# Designing a minibinder against a teneurin NHL domain-containing protein

The target is a teneurin NHL domain-containing protein from the FCB group of bacteria, and the sequence used may be just one domain of it. The site is a surface of strands and adjoining loops, approached by a 63-residue minibinder.

Target sequence: MVFLVREGVLFVVDSGNHRIRTIEADTIRIVAGNGTDGYSGDGGPATDASLNGPMAVYVDHDGNVYFADTDNHRIRRLEAESGIVITVAGSGRSGQCRVDIPATKSKRQQF

Starting binder: PSRAERIRQLLMKRLREHGATEVEEVIVEIDEDGNIYILDIGVDKLSPGILLAVLDVIKEVNQ

The two are predicted to dock like this:
């Protein structure tokens, strides 16, 4: 299942296996997901995290990967430098769902 | 309009486009470091339409 090609890297959202993969020059890598459906792993390596039905991916200029972790009702972000995943939308806390979009370090941070 | 108001307007447009009619209004705040907070969405869980709308905003603000 293929959703995005950016800068010679093919990002594959493998929704049924609860993973995000990349393909570059014959090399296939898992970049997020441990293969188990569920919600876990924020603050740690994205490859140890549980995802649930991931879809829709955006890769920013710094290589960070935002994706809709759809069946967890969240948007998560894979940080390129560290490989750490966080939730940026959809905490599920009582009261309000909230969205936190971190400032980027890119010069395109300004409009 | 302010940057926060432009982002709020973009989000409301994308919410309508993705069929997220359960969201009637939102509040957008931007802190001193440029972090963007979307508050008061008014739902317990983010539907696929809301997720797509938020992702659209993330794409736009990172361009």
């Amino acid at each position: 299942m293929v959703f995005l090609v950016r800068e010679g890297v093919l990002f594959v959202v493998d929704s049924g296996n609860h993973r995000i993969r990349t393909i570059e020059a014959d090399t296939i890598r898992i970049v997020a997901g441990n293969g188990t459906d569920g919600y876990s792993g924020d603050g740690g390596p994205a490859t140890d995290a549980s995802l649930n039905g991931p879809m829709a991916v955006y890769v920013d200029h710094d290589g960070n990967v935002y994706f809709a972790d759809t069946d967890n009702h969240r948007i998560r972000r894979l940080e390129a430098e560290s490989g750490i995943v966080i939730t940026v939308a959809g905490s599920g806390r009582s009261g309000q769902c909230r969205v936190d979009i971190p400032a980027t370090k890119s010069k395109r941070q300004q409009f | 309009p302010s940057r926060a108001e432009r982002i709020r307007q973009l989000l409301m447009k994308r919410l309508r486009e993705h069929g997220a009619t359960e969201v009637e209004e939102v509040i957008v705040e931007i802190d001193e470091d440029g972090n963007i907070y979307i508050l008061d969405i008014g739902v317990d869980k983010l539907s696929p339409g809301i997720l797509l709308a938020v992702l659209d905003v993330i794409k736009e603000v990172n361009q």

All structures here are model-generated, and their effects on binding are computed rather than measured. Substitutions are always in the binder, and each trial is built on and compared with the best design so far.

## The binder's second helix and second strand

What does I58V + K59I do? Binder I58 rests against target Y58, Y66, I75 and I101, and binder K59 against target Y58. Predicted binding is much weaker. The model finds no reliable pose, perhaps because valine underfills the hydrophobic patch, though losing the lysine could also matter.

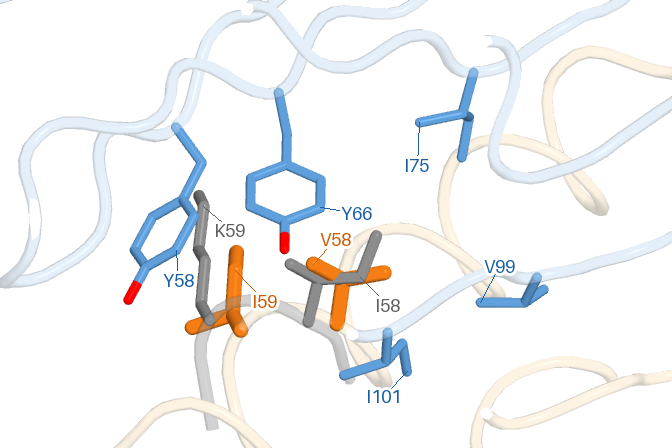
I58V + K59I beside target Y58, Y66, I75 and I101, with old side chains in gray, new ones in orange and target residues in blue. Throughout, dashed lines are the polar contacts of just the one model drawn; a bond that most other predictions lack is treated as absent in the text.

How does L39E + V61I fare? Binder L39 lies on target R98, while V61 grazes target I101. Predicted binding is essentially unchanged, and neither substitution is kept. Binder E39 makes a backbone hydrogen bond with target C97 and I61 packs against target I101, but backbone bonds to target V99, I101 and A103 disappear. Gains and losses may cancel.

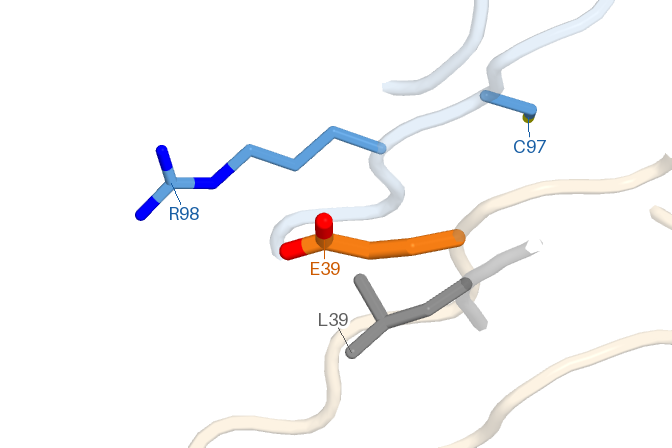
L39E with target C97 and R98.

## The binder's loop and helix face

What happens with L46F + L51R? Binder L46 touches target A89, G90 and C97, and L51 touches target T70, H73, R74 and I75. The pair is predicted to impair binding severely. No dependable pose emerges. The ring may be too bulky, or the arginine's charge unwelcome beside target R74.

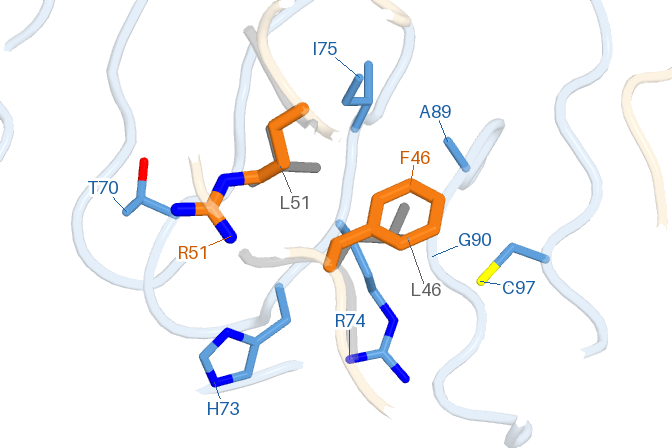
L46F + L51R near target H73, R74, I75, A89 and C97.

What about R3Y + I58M? Binder R3, in the first helix, has no lasting target contact, while I58 meets the target's Y58, Y66 and isoleucines. By the model, this variant is far less likely to bind. Its placement is uncertain. Flexible methionine may fit less snugly than branched isoleucine, although an effect of R3Y cannot be excluded.

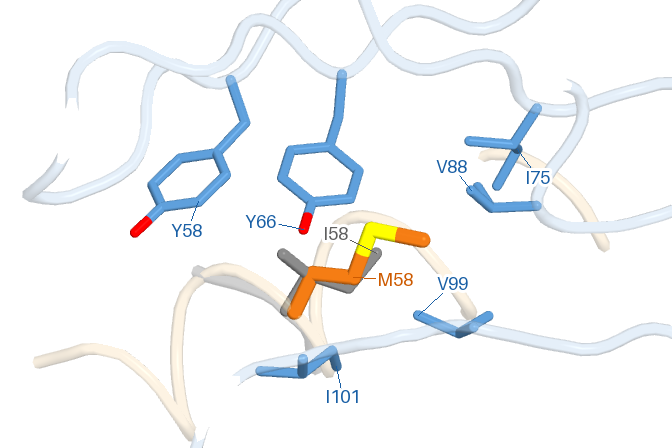
I58M among target Y58, Y66, I75 and I101.

How does L46E + I58Y compare? Binder L46 sits on target A89, G90 and C97, and I58 on the patch around target Y66. Predicted binding is sharply reduced. The model cannot settle on a pose. Burying a carboxylate is costly, and tyrosine may overfill the isoleucine's space.

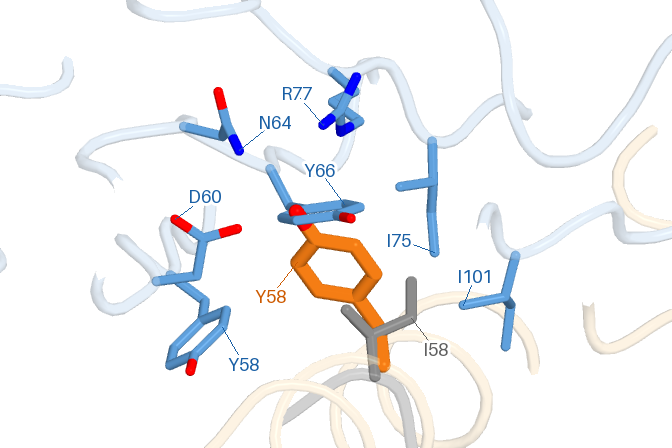
I58Y laid onto the earlier design's pose, near target Y58, Y66, I75 and I101.

What is the effect of L55A + Q63E? Binder L55 contacts target A56 and Y66, while the terminal Q63 has no regular partner. Predicted binding falls steeply. There is no trustworthy pose, plausibly because alanine leaves a gap where leucine buried hydrophobic surface.

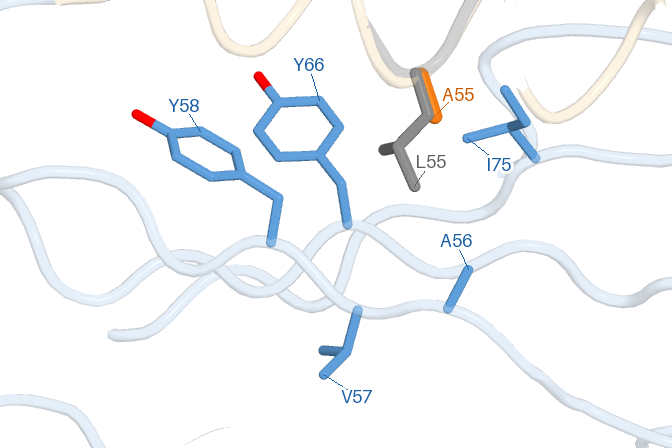
L55A laid onto the earlier design's pose, near target A56, Y66 and I75.

What does L39E + K45R do? Binder L39 rests on target R98, and the loop residue K45 on target H73. Predicted binding is stronger, and this becomes the best design so far.

Binder R45 now hydrogen-bonds to target H73 as well as packing against it, while E39 has no persistent contact. The pose shifts: binder N35 reaches target R77 and Y37 reaches target I86 and V88, as strand bonds to target I101 and A103 are lost. Arginine's extra hydrogen-bond donors may help. The earlier trial with L39E made little difference, which points toward K45R without isolating it.

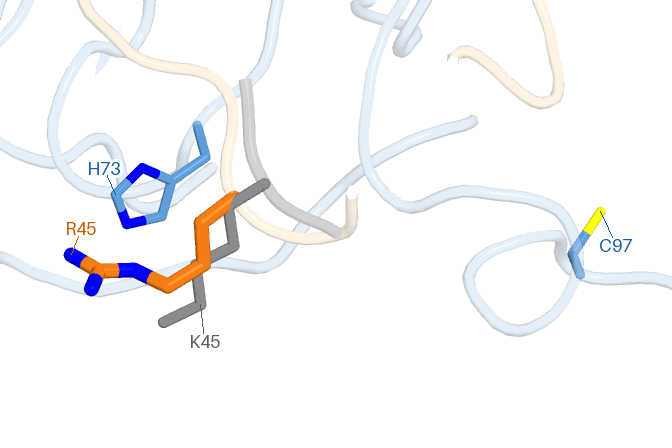
K45R with target H73 and C97.

## The helix against the target's tyrosines

How does R14K + L55K fare? Binder R14 has no stable target contact, and L55 now lies against target A56, Y66 and I75. Predicted binding is far weaker. No convincing pose is found, possibly because lysine brings a charge into a nonpolar spot.

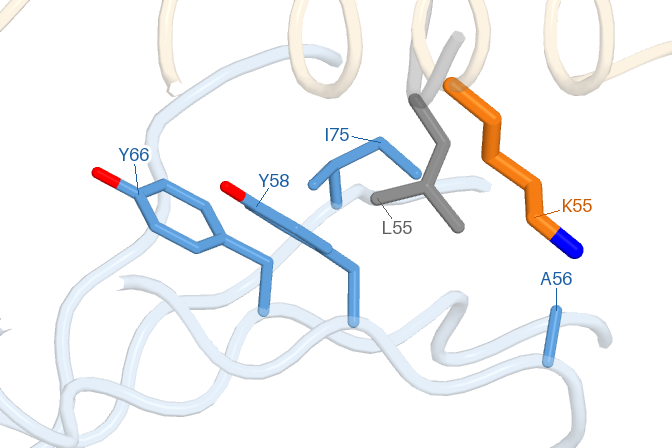
L55K laid onto the earlier design's pose, near target A56, Y66 and I75.

What happens with L55Y + K59Q? Binder L55 occupies that same spot, and K59 leans on target Y58. The model rates binding as much less likely. The pose is unresolved. Tyrosine may be too large, and glutamine may cover the target's ring less well than lysine.

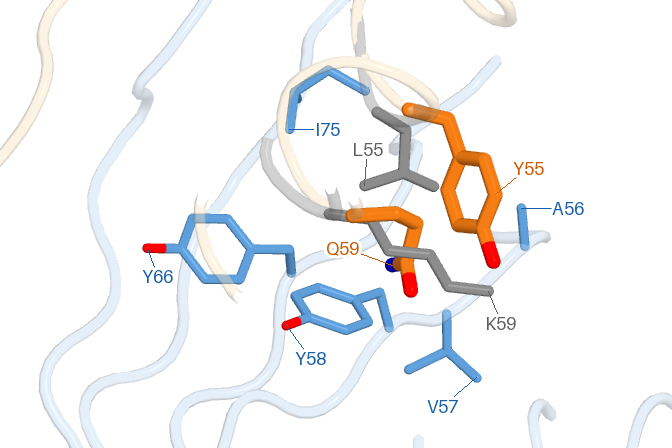
L55Y + K59Q laid onto the earlier design's pose, near target A56, Y58 and Y66.

What about I50M + I58F? Binder I50 makes no consistent target contact, and in this pose I58 packs against target Y66. These substitutions are predicted to impair binding greatly. With no reliable pose, a poorly fitting ring at binder position 58 is only a guess, though it agrees with the tyrosine variant.

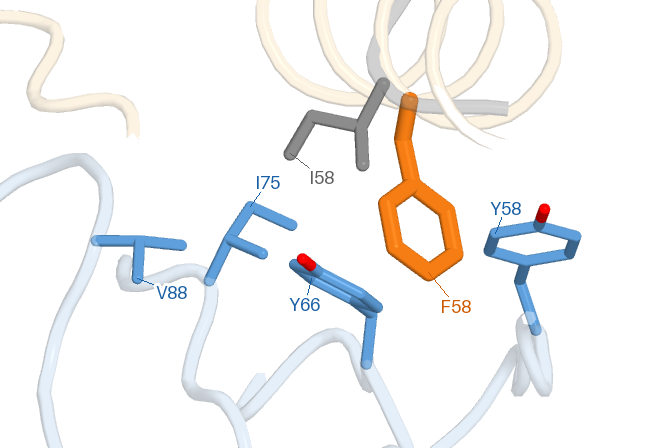
I58F laid onto the earlier design's pose, near target Y58, Y66 and I75.

## The start of the strand and the ends of the helix

How does N35S + I36M compare? Binder N35 touches target R77, and I36 brushes target R77 and V88. Predicted binding is weaker. The binder moves, so that M36 packs against target V99 and I101, S35 only skims target I101, S106 and K107, and Y37 leaves target V88. The new packing apparently does not repay what is lost.

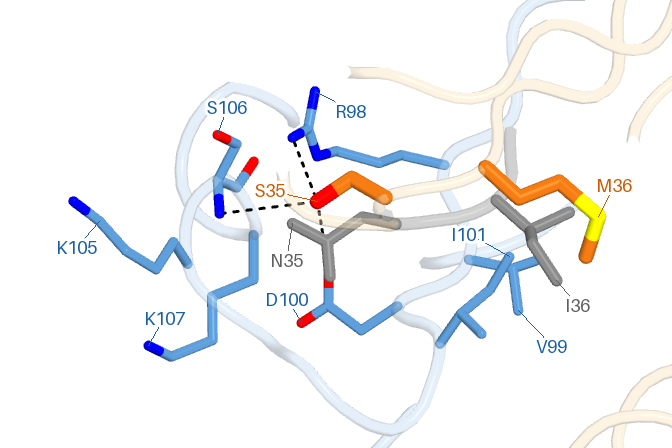
N35S + I36M near target V99, I101, S106 and K107, with the old binder laid onto the new pose.

What is the effect of K59E + N62D? Both binder residues rest on target Y58. Predicted binding is greatly reduced. The model offers no firm pose. The new carboxylates may suit the aromatic ring poorly and be repelled by nearby target D60.

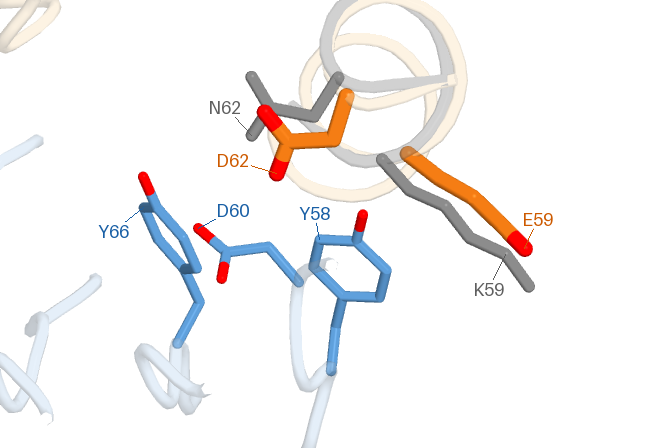
K59E + N62D laid onto the earlier design's pose, near target Y58, D60 and Y66.

What does P48R + L51F do? Binder P48 lightly touches target T70, and L51 sits against target T70, H73, R74 and I75. Predicted binding is much weaker. The placement is unreliable. Like arginine before it, phenylalanine may be too big for binder position 51, or the helix may miss its opening proline.

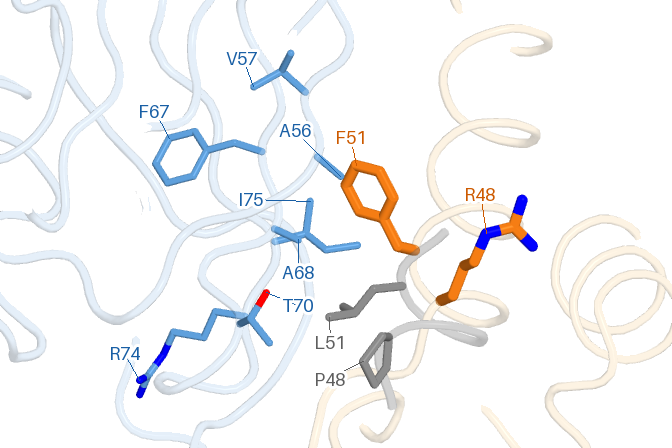
P48R + L51F near target A68, T70, R74 and I75.

How does P48G + L55P fare? Binder P48 is at the rim by target T70, and L55 lies on target A56, Y66 and I75. By the model, binding becomes far less likely. No clear pose results. A mid-helix proline probably distorts the backbone as well as removing the leucine's packing.

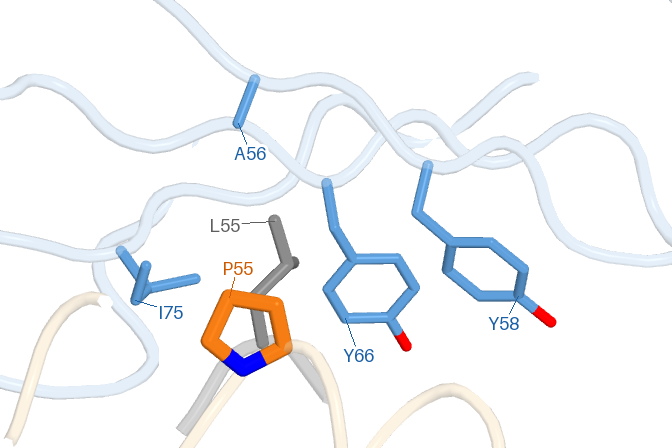
L55P laid onto the earlier design's pose, near target A56, Y66 and I75.

## The loop and its neighbors

What happens with R45K + V54I? Binder R45 hydrogen-bonds to target H73, and V54 touches target I75. Predicted binding is improved, making this the best design so far.

The pose shifts. Binder I54 reaches target A89 as well as I75, and L55 gains target Y58. Binder K45 still packs against target H73, but loses the hydrogen bond and sits near the like charge of target R93. Fuller hydrophobic packing may outweigh those costs, so arginine appears not to be essential.

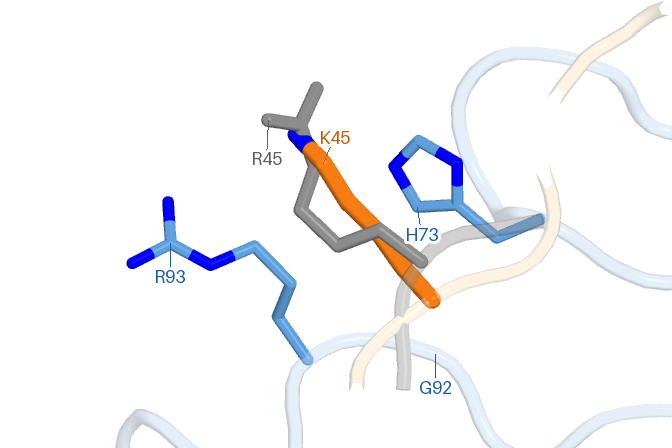
R45K near target H73 and R93, with the old binder laid onto the new pose.

What about D40L + K45R? Binder D40 has no lasting target contact, and K45 lies on target H73, close to R93. The pair is predicted to improve binding and is carried forward.

Binder L40 forms a backbone hydrogen bond with target C97, and R45 regains its bond to target H73. In another shift of pose, binder N35 and I36 recover their bonds to the backbone of target A103 and I101, while contacts with target R77, I86 and V88 are lost. Leucine may favor strand pairing more than aspartate does, but the two substitutions' contributions cannot be separated.

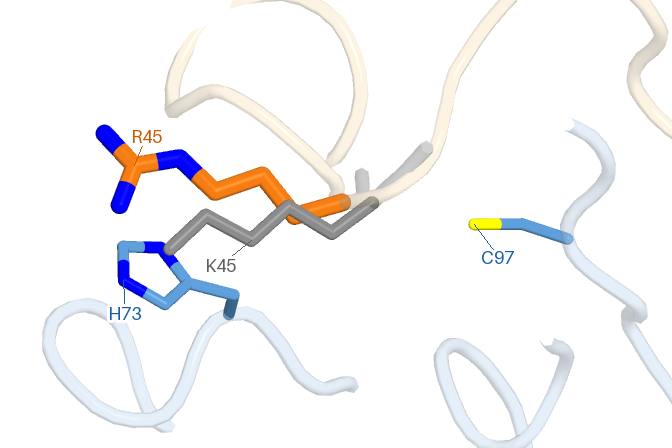
K45R near target H73 and C97, with the old binder laid onto the new pose.

## Across the strand, loop and helix

How does V43L + L55F compare? Binder V43 bonds through its backbone to target G95 and Q96 and packs against C97, while L55 meets target A56, Y66 and I75. Predicted binding is far weaker.

Binder L43 keeps the valine's contacts. Binder F55 additionally touches target V57, Y58 and F67, and binder I58 trades target Y58 for I75. The ring may crowd the helix, but the contacts alone do not explain so large a drop.

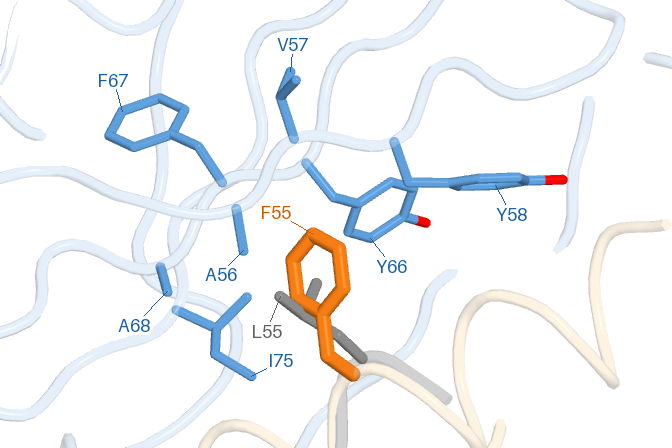
L55F among target A56, V57, Y58, Y66, F67 and I75.

What is the effect of Y37H + N62M? Binder Y37 packs against target D100, and N62 against target Y58, D60 and T104. Predicted binding stays about the same, and the pair is not adopted. Binder H37 hydrogen-bonds to target D100, and M62 swaps target T104 for Y66, apparently an even exchange.

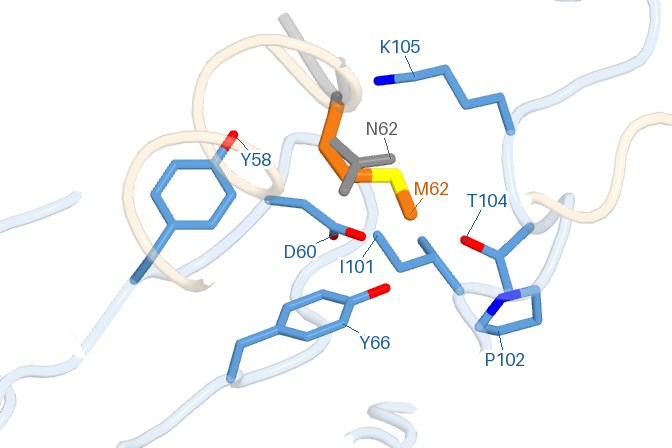
N62M near target Y58, D60, Y66 and T104.

## The whole interface

The best design overall carries L39E + D40L + K45R + V54I. Its predicted binding is much stronger than that of the start, and the model is confident in its interface.

Final binder: PSRAERIRQLLMKRLREHGATEVEEVIVEIDEDGNIYIELIGVDRLSPGILLAILDVIKEVNQ

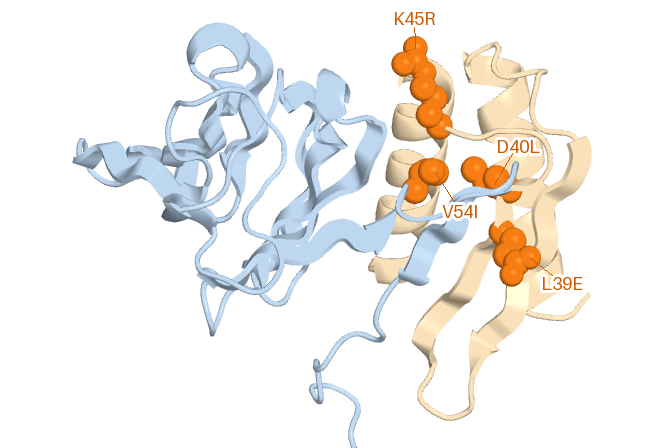
The final complex, with the target in pale blue, the binder in pale orange and side chains that differ from the start as orange spheres.

## What this target wants

The predictions favor a binder strand and loop that pair with the target's backbone: binder I36 with target I101, I38 with V99, L40 with C97, and G42 and V43 with the G95–Q96 stretch. At binder position 45, arginine can both pack against and hydrogen-bond to target H73, though lysine is workable.

They also favor medium-sized aliphatic side chains on the binder's loop and helix. That means leucine at 46 for target A89, G90 and C97, leucine at 51 for target H73 through I75, isoleucine at 54 for target I75 and A89, leucine at 55 for target A56 and Y66, and isoleucine at 58 for target Y58, Y66 and I101. Binder K59 and N62 cover target Y58, while positions 37, 39 and 61 appear more tolerant.

Every variant that altered binder position 46, 51, 55, 58 or 59 has much weaker predicted binding, although each also carried a second substitution. The predictions therefore argue against rings or charges at 46, 51 and 55, shrinking or enlarging 55 and 58, proline within the helix, and acidic side chains near target Y58 and D60.